Side-chain changes in a minibinder against a RelE/ParE family toxin

The target was a RelE/ParE family toxin from a type II toxin-antitoxin system of Brevundimonas. Its binding site spanned an N-terminal strand and a helical surface, where hydrophobic side chains lay among many charged ones.

Target sequence: MRQVRWSKEARDAQRDWLDHLEGIDPRLTDRALAENEALSLRAGAGPFRFRPSRWRGLREASLVRWRKIIVFQVLGDEVLIISFYDARQDLTGVQPVPESN

Starting minibinder, 84 residues: MEEYLRKMADFMKNNPDASADELIKEAESLVEEAGMQGIPLKPVIEGLKELLKKELSEEEIKDFEKRLKVLFKLIPFYKRVENQ

The predicted pose of the binder on its target:
Amino acid sequence: MRQVRWSKEARDAQRDWLDHLEGIDPRLTDRALAENEALSLRAGAGPFRFRPSRWRGLREASLVRWRKIIVFQVLGDEVLIISFYDARQDLTGVQPVPESN
Amino acid sequence: MEEYLRKMADFMKNNPDASADELIKEAESLVEEAGMQGIPLKPVIEGLKELLKKELSEEEIKDFEKRLKVLFKLIPFYKRVENQ
């Protein structure tokens, strides 16, 4: 099991999203968090079971219910969640910023 | 408790664009300073809301309350995910 971290970019995007959901219905926030947690822990337990992303060296997972994509990087004994995108977002020219070990 | 609520309210007023990471770190620092570990978050949220009523509009207080509720849900989330 690798230790999981969320980058500042991913945390900021998650917070903005959860702020929006909380304004609609707090139960949506709770469900989104539970799914984020389960996905984070799965990524830490078996990161290479997830598909490669369109960006070299990164992996990704879809939260289909939420139309979100979580992009992560394996850094030695850690899994770093580096990006959190809307699945319908135009990612042309977008480059997630991997962290260095 | 009242001092920690005031400090957190001051931080949020002085840093309206604070990131989730910054808010979480400040909230955790204040809770640790106070020895308030294990305190239910609902009384903290209601206390902050009461302190801010005189300084903010009803709409601003509602938004602030929403942001606090999300913040306090994220604190245990990151503890569970990042402290495996």

The binder initially made contact through helix 4 and the tail beyond it. Each step mutated the template, meaning the best design so far, and was compared with it. All structures and binding effects here, however reasonable they look, were computed rather than measured.

The first step was A20->W, in binder helix 2, where alanine had no lasting contact with the target. Predicted affinity stayed about level, and the template kept alanine. Tryptophan found no steady partner either, so its bulk probably added nothing to the interface.

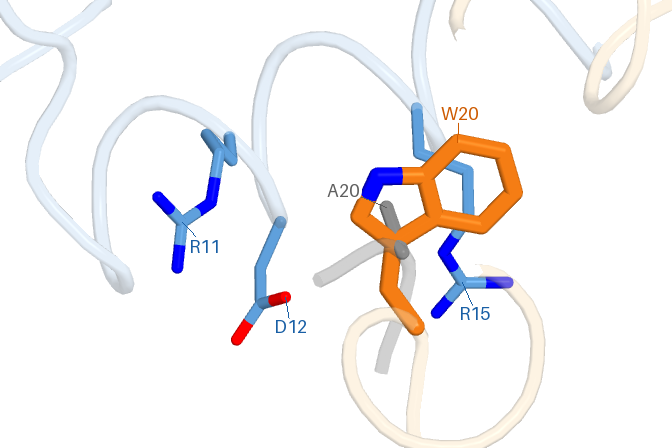
A20->W with target R11, D12 and R15, showing the old side chain in gray, the new one in orange and target residues in blue. Each close-up shows one of several predicted models, with close polar atoms joined by dashes; the text follows the consensus of the predictions, so the two can differ.

Q84->M changed the binder's last residue, which rested against target M1 and L41. The predicted effect was neutral, so glutamine stayed. Methionine touched only L41, suggesting that a more hydrophobic tail had little to gain.

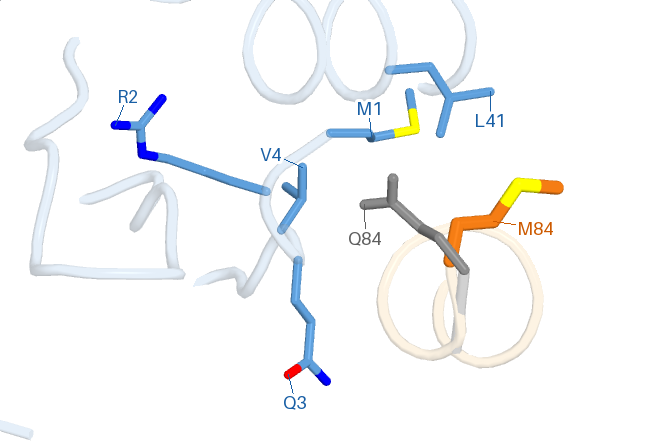
Q84->M with target M1, R2, Q3, V4 and L41.

Near the end of helix 4, V81->L replaced a valine nestled against target V4, E37 and S40. Predicted affinity increased, and leucine entered the template. It lay against target S40 and L41, its longer reach probably improving the hydrophobic fit. In helix 2, binder E28 and E32 also gained salt bridges to target R15 and R11, respectively.

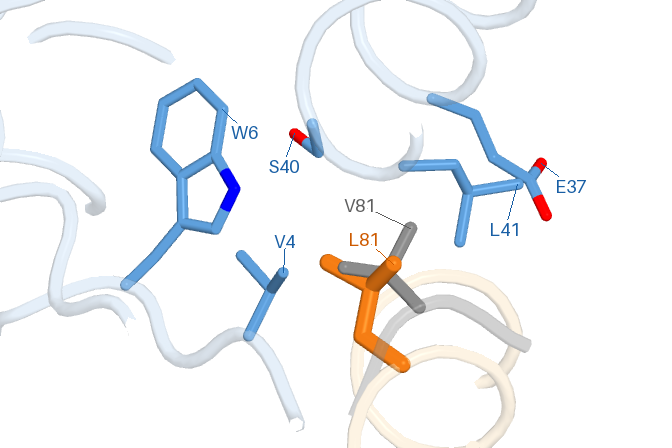
V81->L with target V4, W6, E37, S40 and L41.

E32->T removed a helix 2 glutamate that paired with target R11 and R15. The modelled interaction was about as strong as before, and the template stood. Threonine hardly reached either arginine. Those salt bridges may have been worth little, as is common where water competes for the charges.

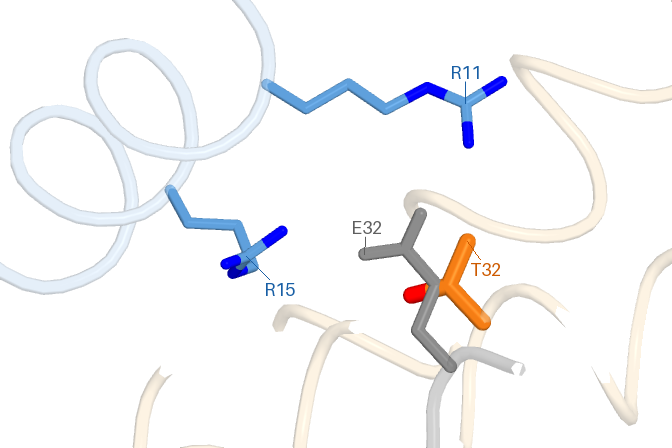
E32->T with target R11 and R15.

The next step was K25->N/V70->D. In helix 2, K25 formed a salt bridge with target D16, while V70 in helix 4 sat against target L18, D19 and E22. Predicted affinity decreased sharply, and the pair was dropped. The variant could not be placed reliably on the target. Aspartate beside a leucine and two acids is a plausible culprit, but the mutations were not tested separately.

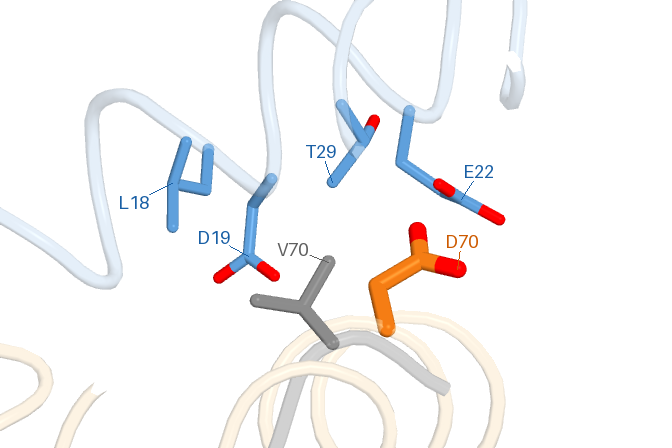
V70->D with target L18, D19, E22 and T29, the variant overlaid on the template's pose.

F77->W/L81->D altered two helix 4 residues: phenylalanine touching target W6, L33, N36 and E37, and leucine touching S40 and L41. The predicted effect was negative, so neither was kept. The binder shifted, bringing tryptophan against target R11 and E37, while aspartate bonded to R11 and the W6 backbone. These polar contacts may not have repaid the lost hydrophobic packing.

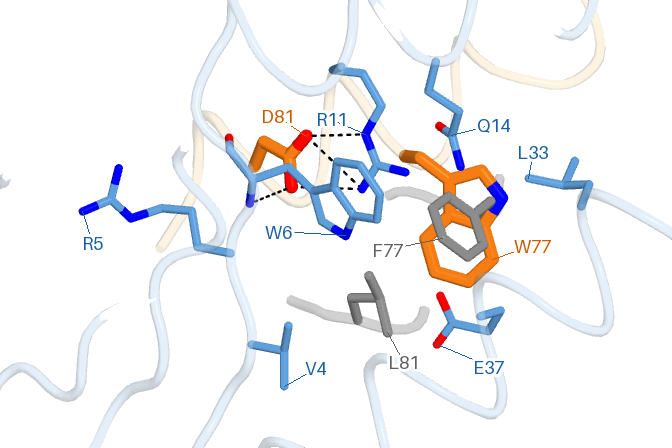
F77->W/L81->D with target residues including R5, W6, R11, L33 and E37.

In helix 2, E28->L replaced a glutamate that paired with target R15 and lay near target D19. The modelled interaction got stronger, making this the template. Leucine leaned on R15, whose long hydrocarbon stem can support nonpolar packing, and presumably relieved the repulsion from D19.

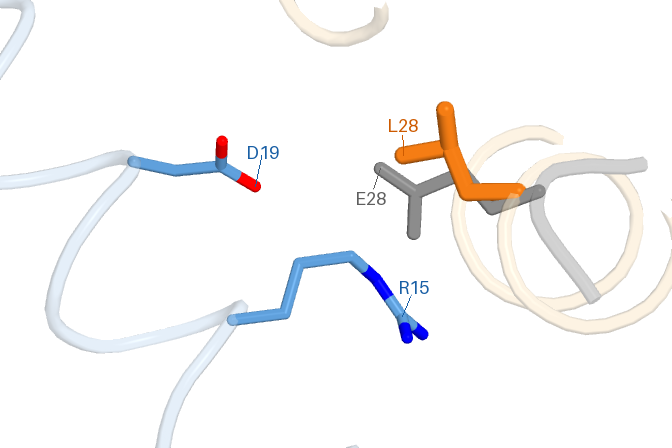
E28->L with target R15 and D19.

L28->K then exchanged that leucine, with its contact to target R15, for a positive side chain. This was expected to hurt, and leucine remained. Lysine formed a salt bridge with target D19 but sat close to R15. It seemed to mirror glutamate's problem: either charge attracted one neighbor and repelled the other.

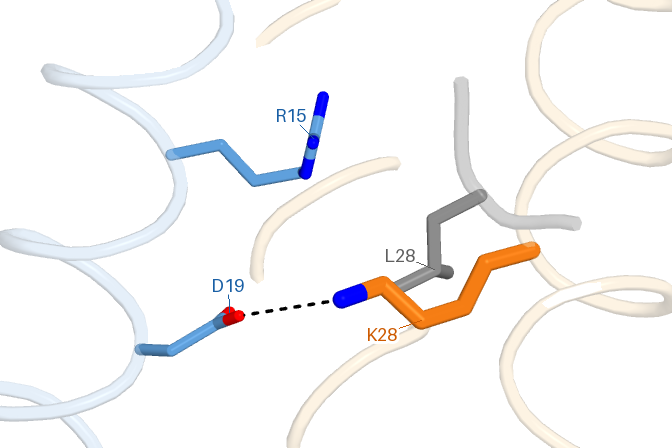
L28->K with target R15 and D19.

L28->Y put an aromatic ring in place of the same leucine against target R15. Predicted affinity decreased, leaving the template as it was. Tyrosine still touched R15, but binder K25 lost its salt bridge to target D16, and binder R67 lost contact with target D19. The ring may have been too bulky to preserve those contacts.

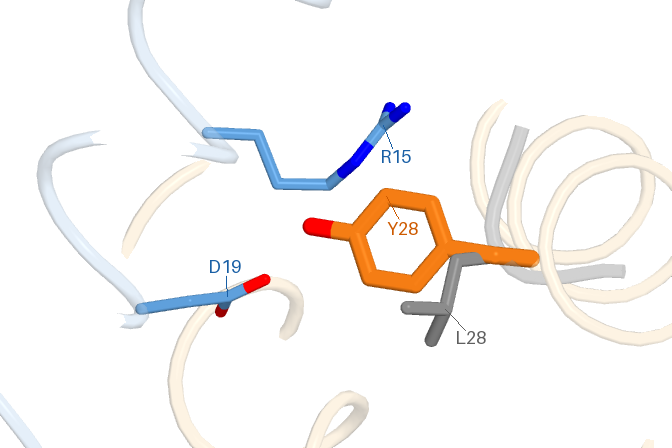
L28->Y with target R15 and D19.

L81->E changed a leucine that now touched target V4, S40 and L41 and shared a backbone hydrogen bond with V4. The modelled interaction got weaker, and the mutation was set aside. Like aspartate earlier, glutamate bonded to target R11 and the W6 backbone in a shifted pose. Helix 2 lost contacts too, suggesting that satisfying this charge disturbed the wider interface.

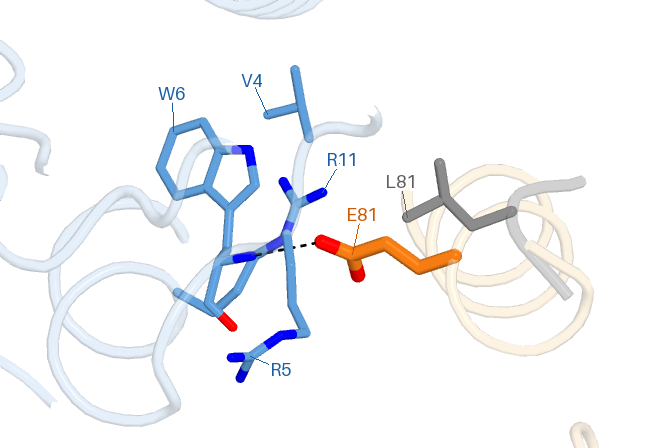
L81->E with target V4, R5, W6 and R11, the template overlaid on the new pose.

E32->T/F77->I came next. The glutamate paired with target R11 and R15 near acidic D12, and the phenylalanine lay against target W6, L33, N36 and E37. The predicted effect was positive, and both mutations joined the template. Threonine touched R11, isoleucine touched L33 and E37, and binder S29 gained hydrogen bonds to target K8 and D12. A smaller residue at 77 may have let the binder settle better. However, E32->T had been neutral only on an older template, so it could have contributed here.

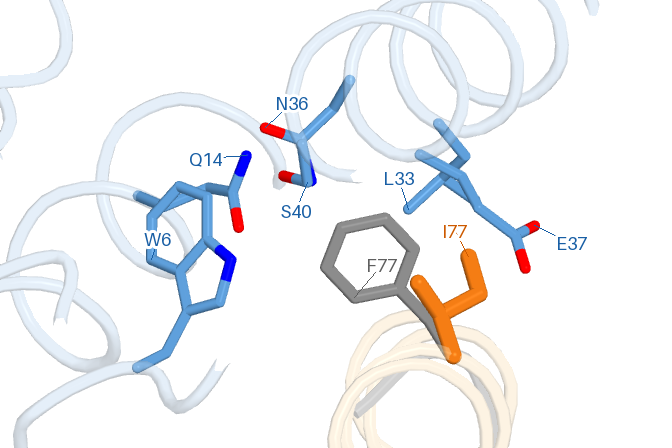
F77->I with target W6, Q14, L33, N36, E37 and S40.

L28->K/L81->G replaced two leucines, one against target R15 and the other against V4, S40 and L41. The modelled interaction became much weaker, and both leucines stayed. Lysine again paired with target D19 close to R15, while glycine only grazed target Q3 and V4. Charge repulsion, lost packing and glycine's tendency to loosen helices could all have played a part.

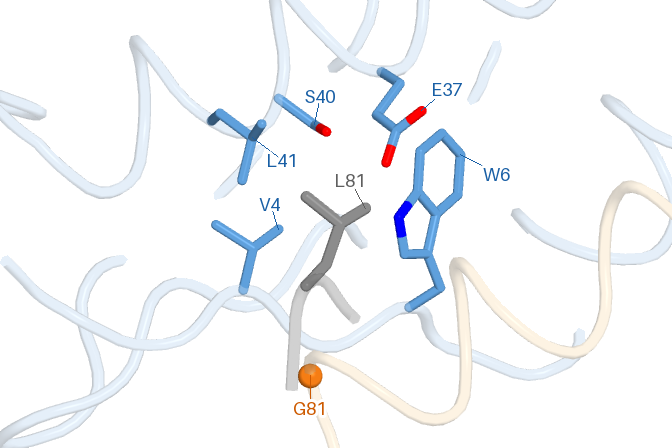
L81->G with target V4, W6, E37, S40 and L41.

With K25->L, the residue replaced was the lysine paired with target D16. Predicted affinity decreased, so lysine was retained. Leucine made only glancing contact with target R15 and D16, apparently giving up a salt bridge without finding a hydrophobic surface in return.

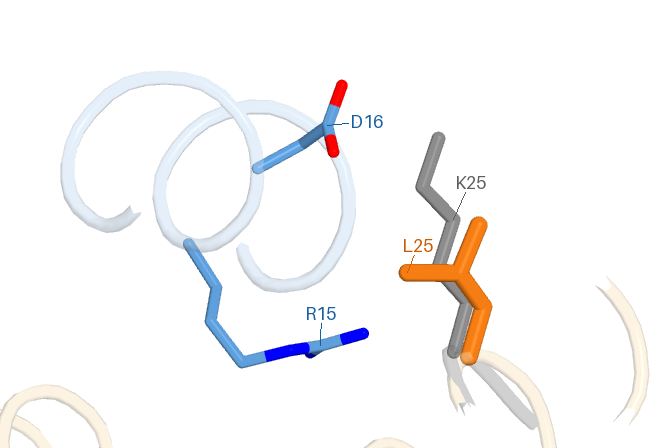
K25->L with target R15 and D16.

In helix 4, R67->K/L71->A changed an arginine resting on target D19 and a leucine that just brushed target R15. The pair was expected to help and was carried forward. The new residues made much the same contacts, so these do not explain the gain. Elsewhere, binder E26 paired with target K8 and binder M36 met target R11, while some other helix 2 contacts disappeared.

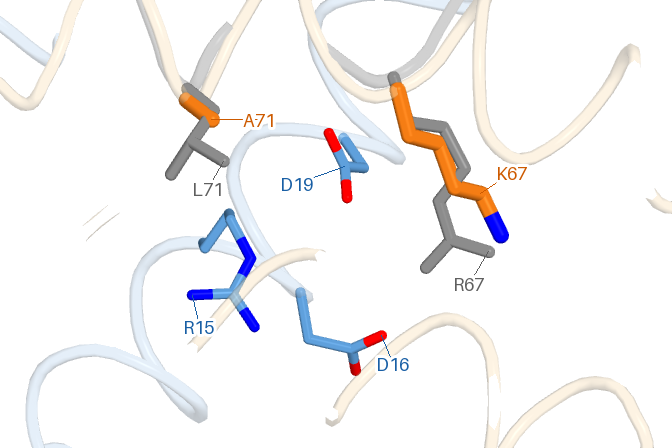
R67->K/L71->A with target R15, D16 and D19.

I77->M swapped the isoleucine against target L33 and E37 for an unbranched side chain. Little changed in predicted affinity, and isoleucine stayed. Methionine touched the same residues, suggesting that either medium-sized hydrophobic shape could fit.

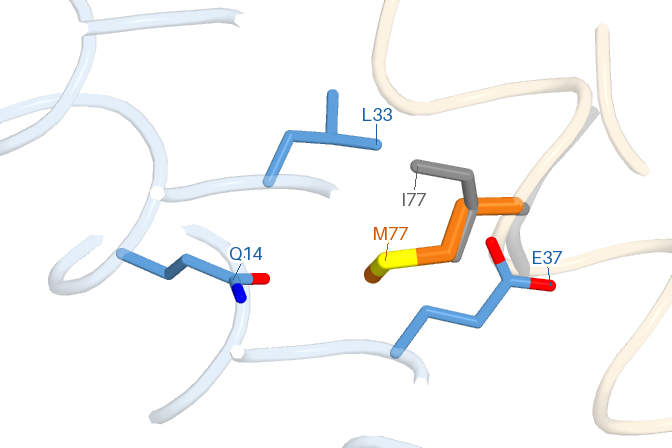
I77->M with target Q14, L33 and E37.

G35->N added a side chain to a helix 2 glycine that had no consistent target contact. The predicted effect was negative, and glycine was kept. Asparagine made no steady contact either, although neighboring binder M36 lost its packing against target R11. A local change in backbone shape is possible, but the contacts leave the cause uncertain.

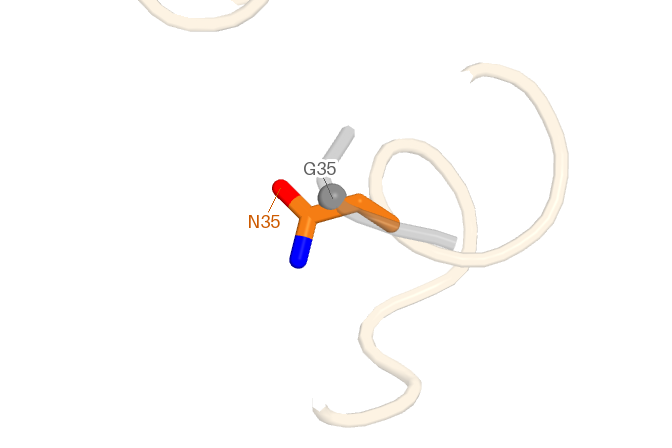
G35->N, with no target residue near enough to be drawn.

The best design overall carried E28->L/E32->T/R67->K/L71->A/F77->I/V81->L. Its predicted affinity was far higher than the starting design's, and its interface was modelled with confidence.

Final sequence: MEEYLRKMADFMKNNPDASADELIKEALSLVTEAGMQGIPLKPVIEGLKELLKKELSEEEIKDFEKKLKVAFKLIPIYKRLENQ

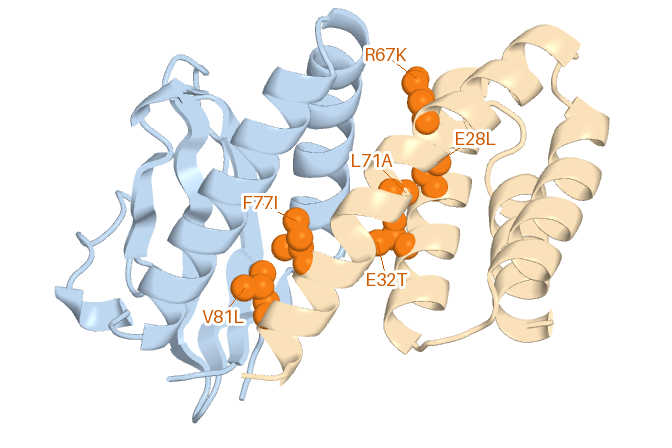
The final complex, with the target in pale blue, the binder in pale orange and side chains that differ from the start as orange spheres.

The predictions favored a binder whose helix 4 laid hydrophobic side chains along the target: V70 and L74 at target L18, isoleucine or methionine at 77 against target L33, and leucine at 81 against target V4, S40 and L41. Binder Y78 touched target W6, while binder K73 and R80 paired with target acids, though these three and L74 were never varied.

On helix 2, the predictions favored leucine at 28 against target R15 and lysine at 25 beside target D16, while position 32 did not need a charge. The things to avoid were charge or tyrosine at 28, leucine at 25, asparagine at 35 and an acid at 81. Glycine at 81 and aspartate at 70 also looked risky, although each was tried only alongside another mutation.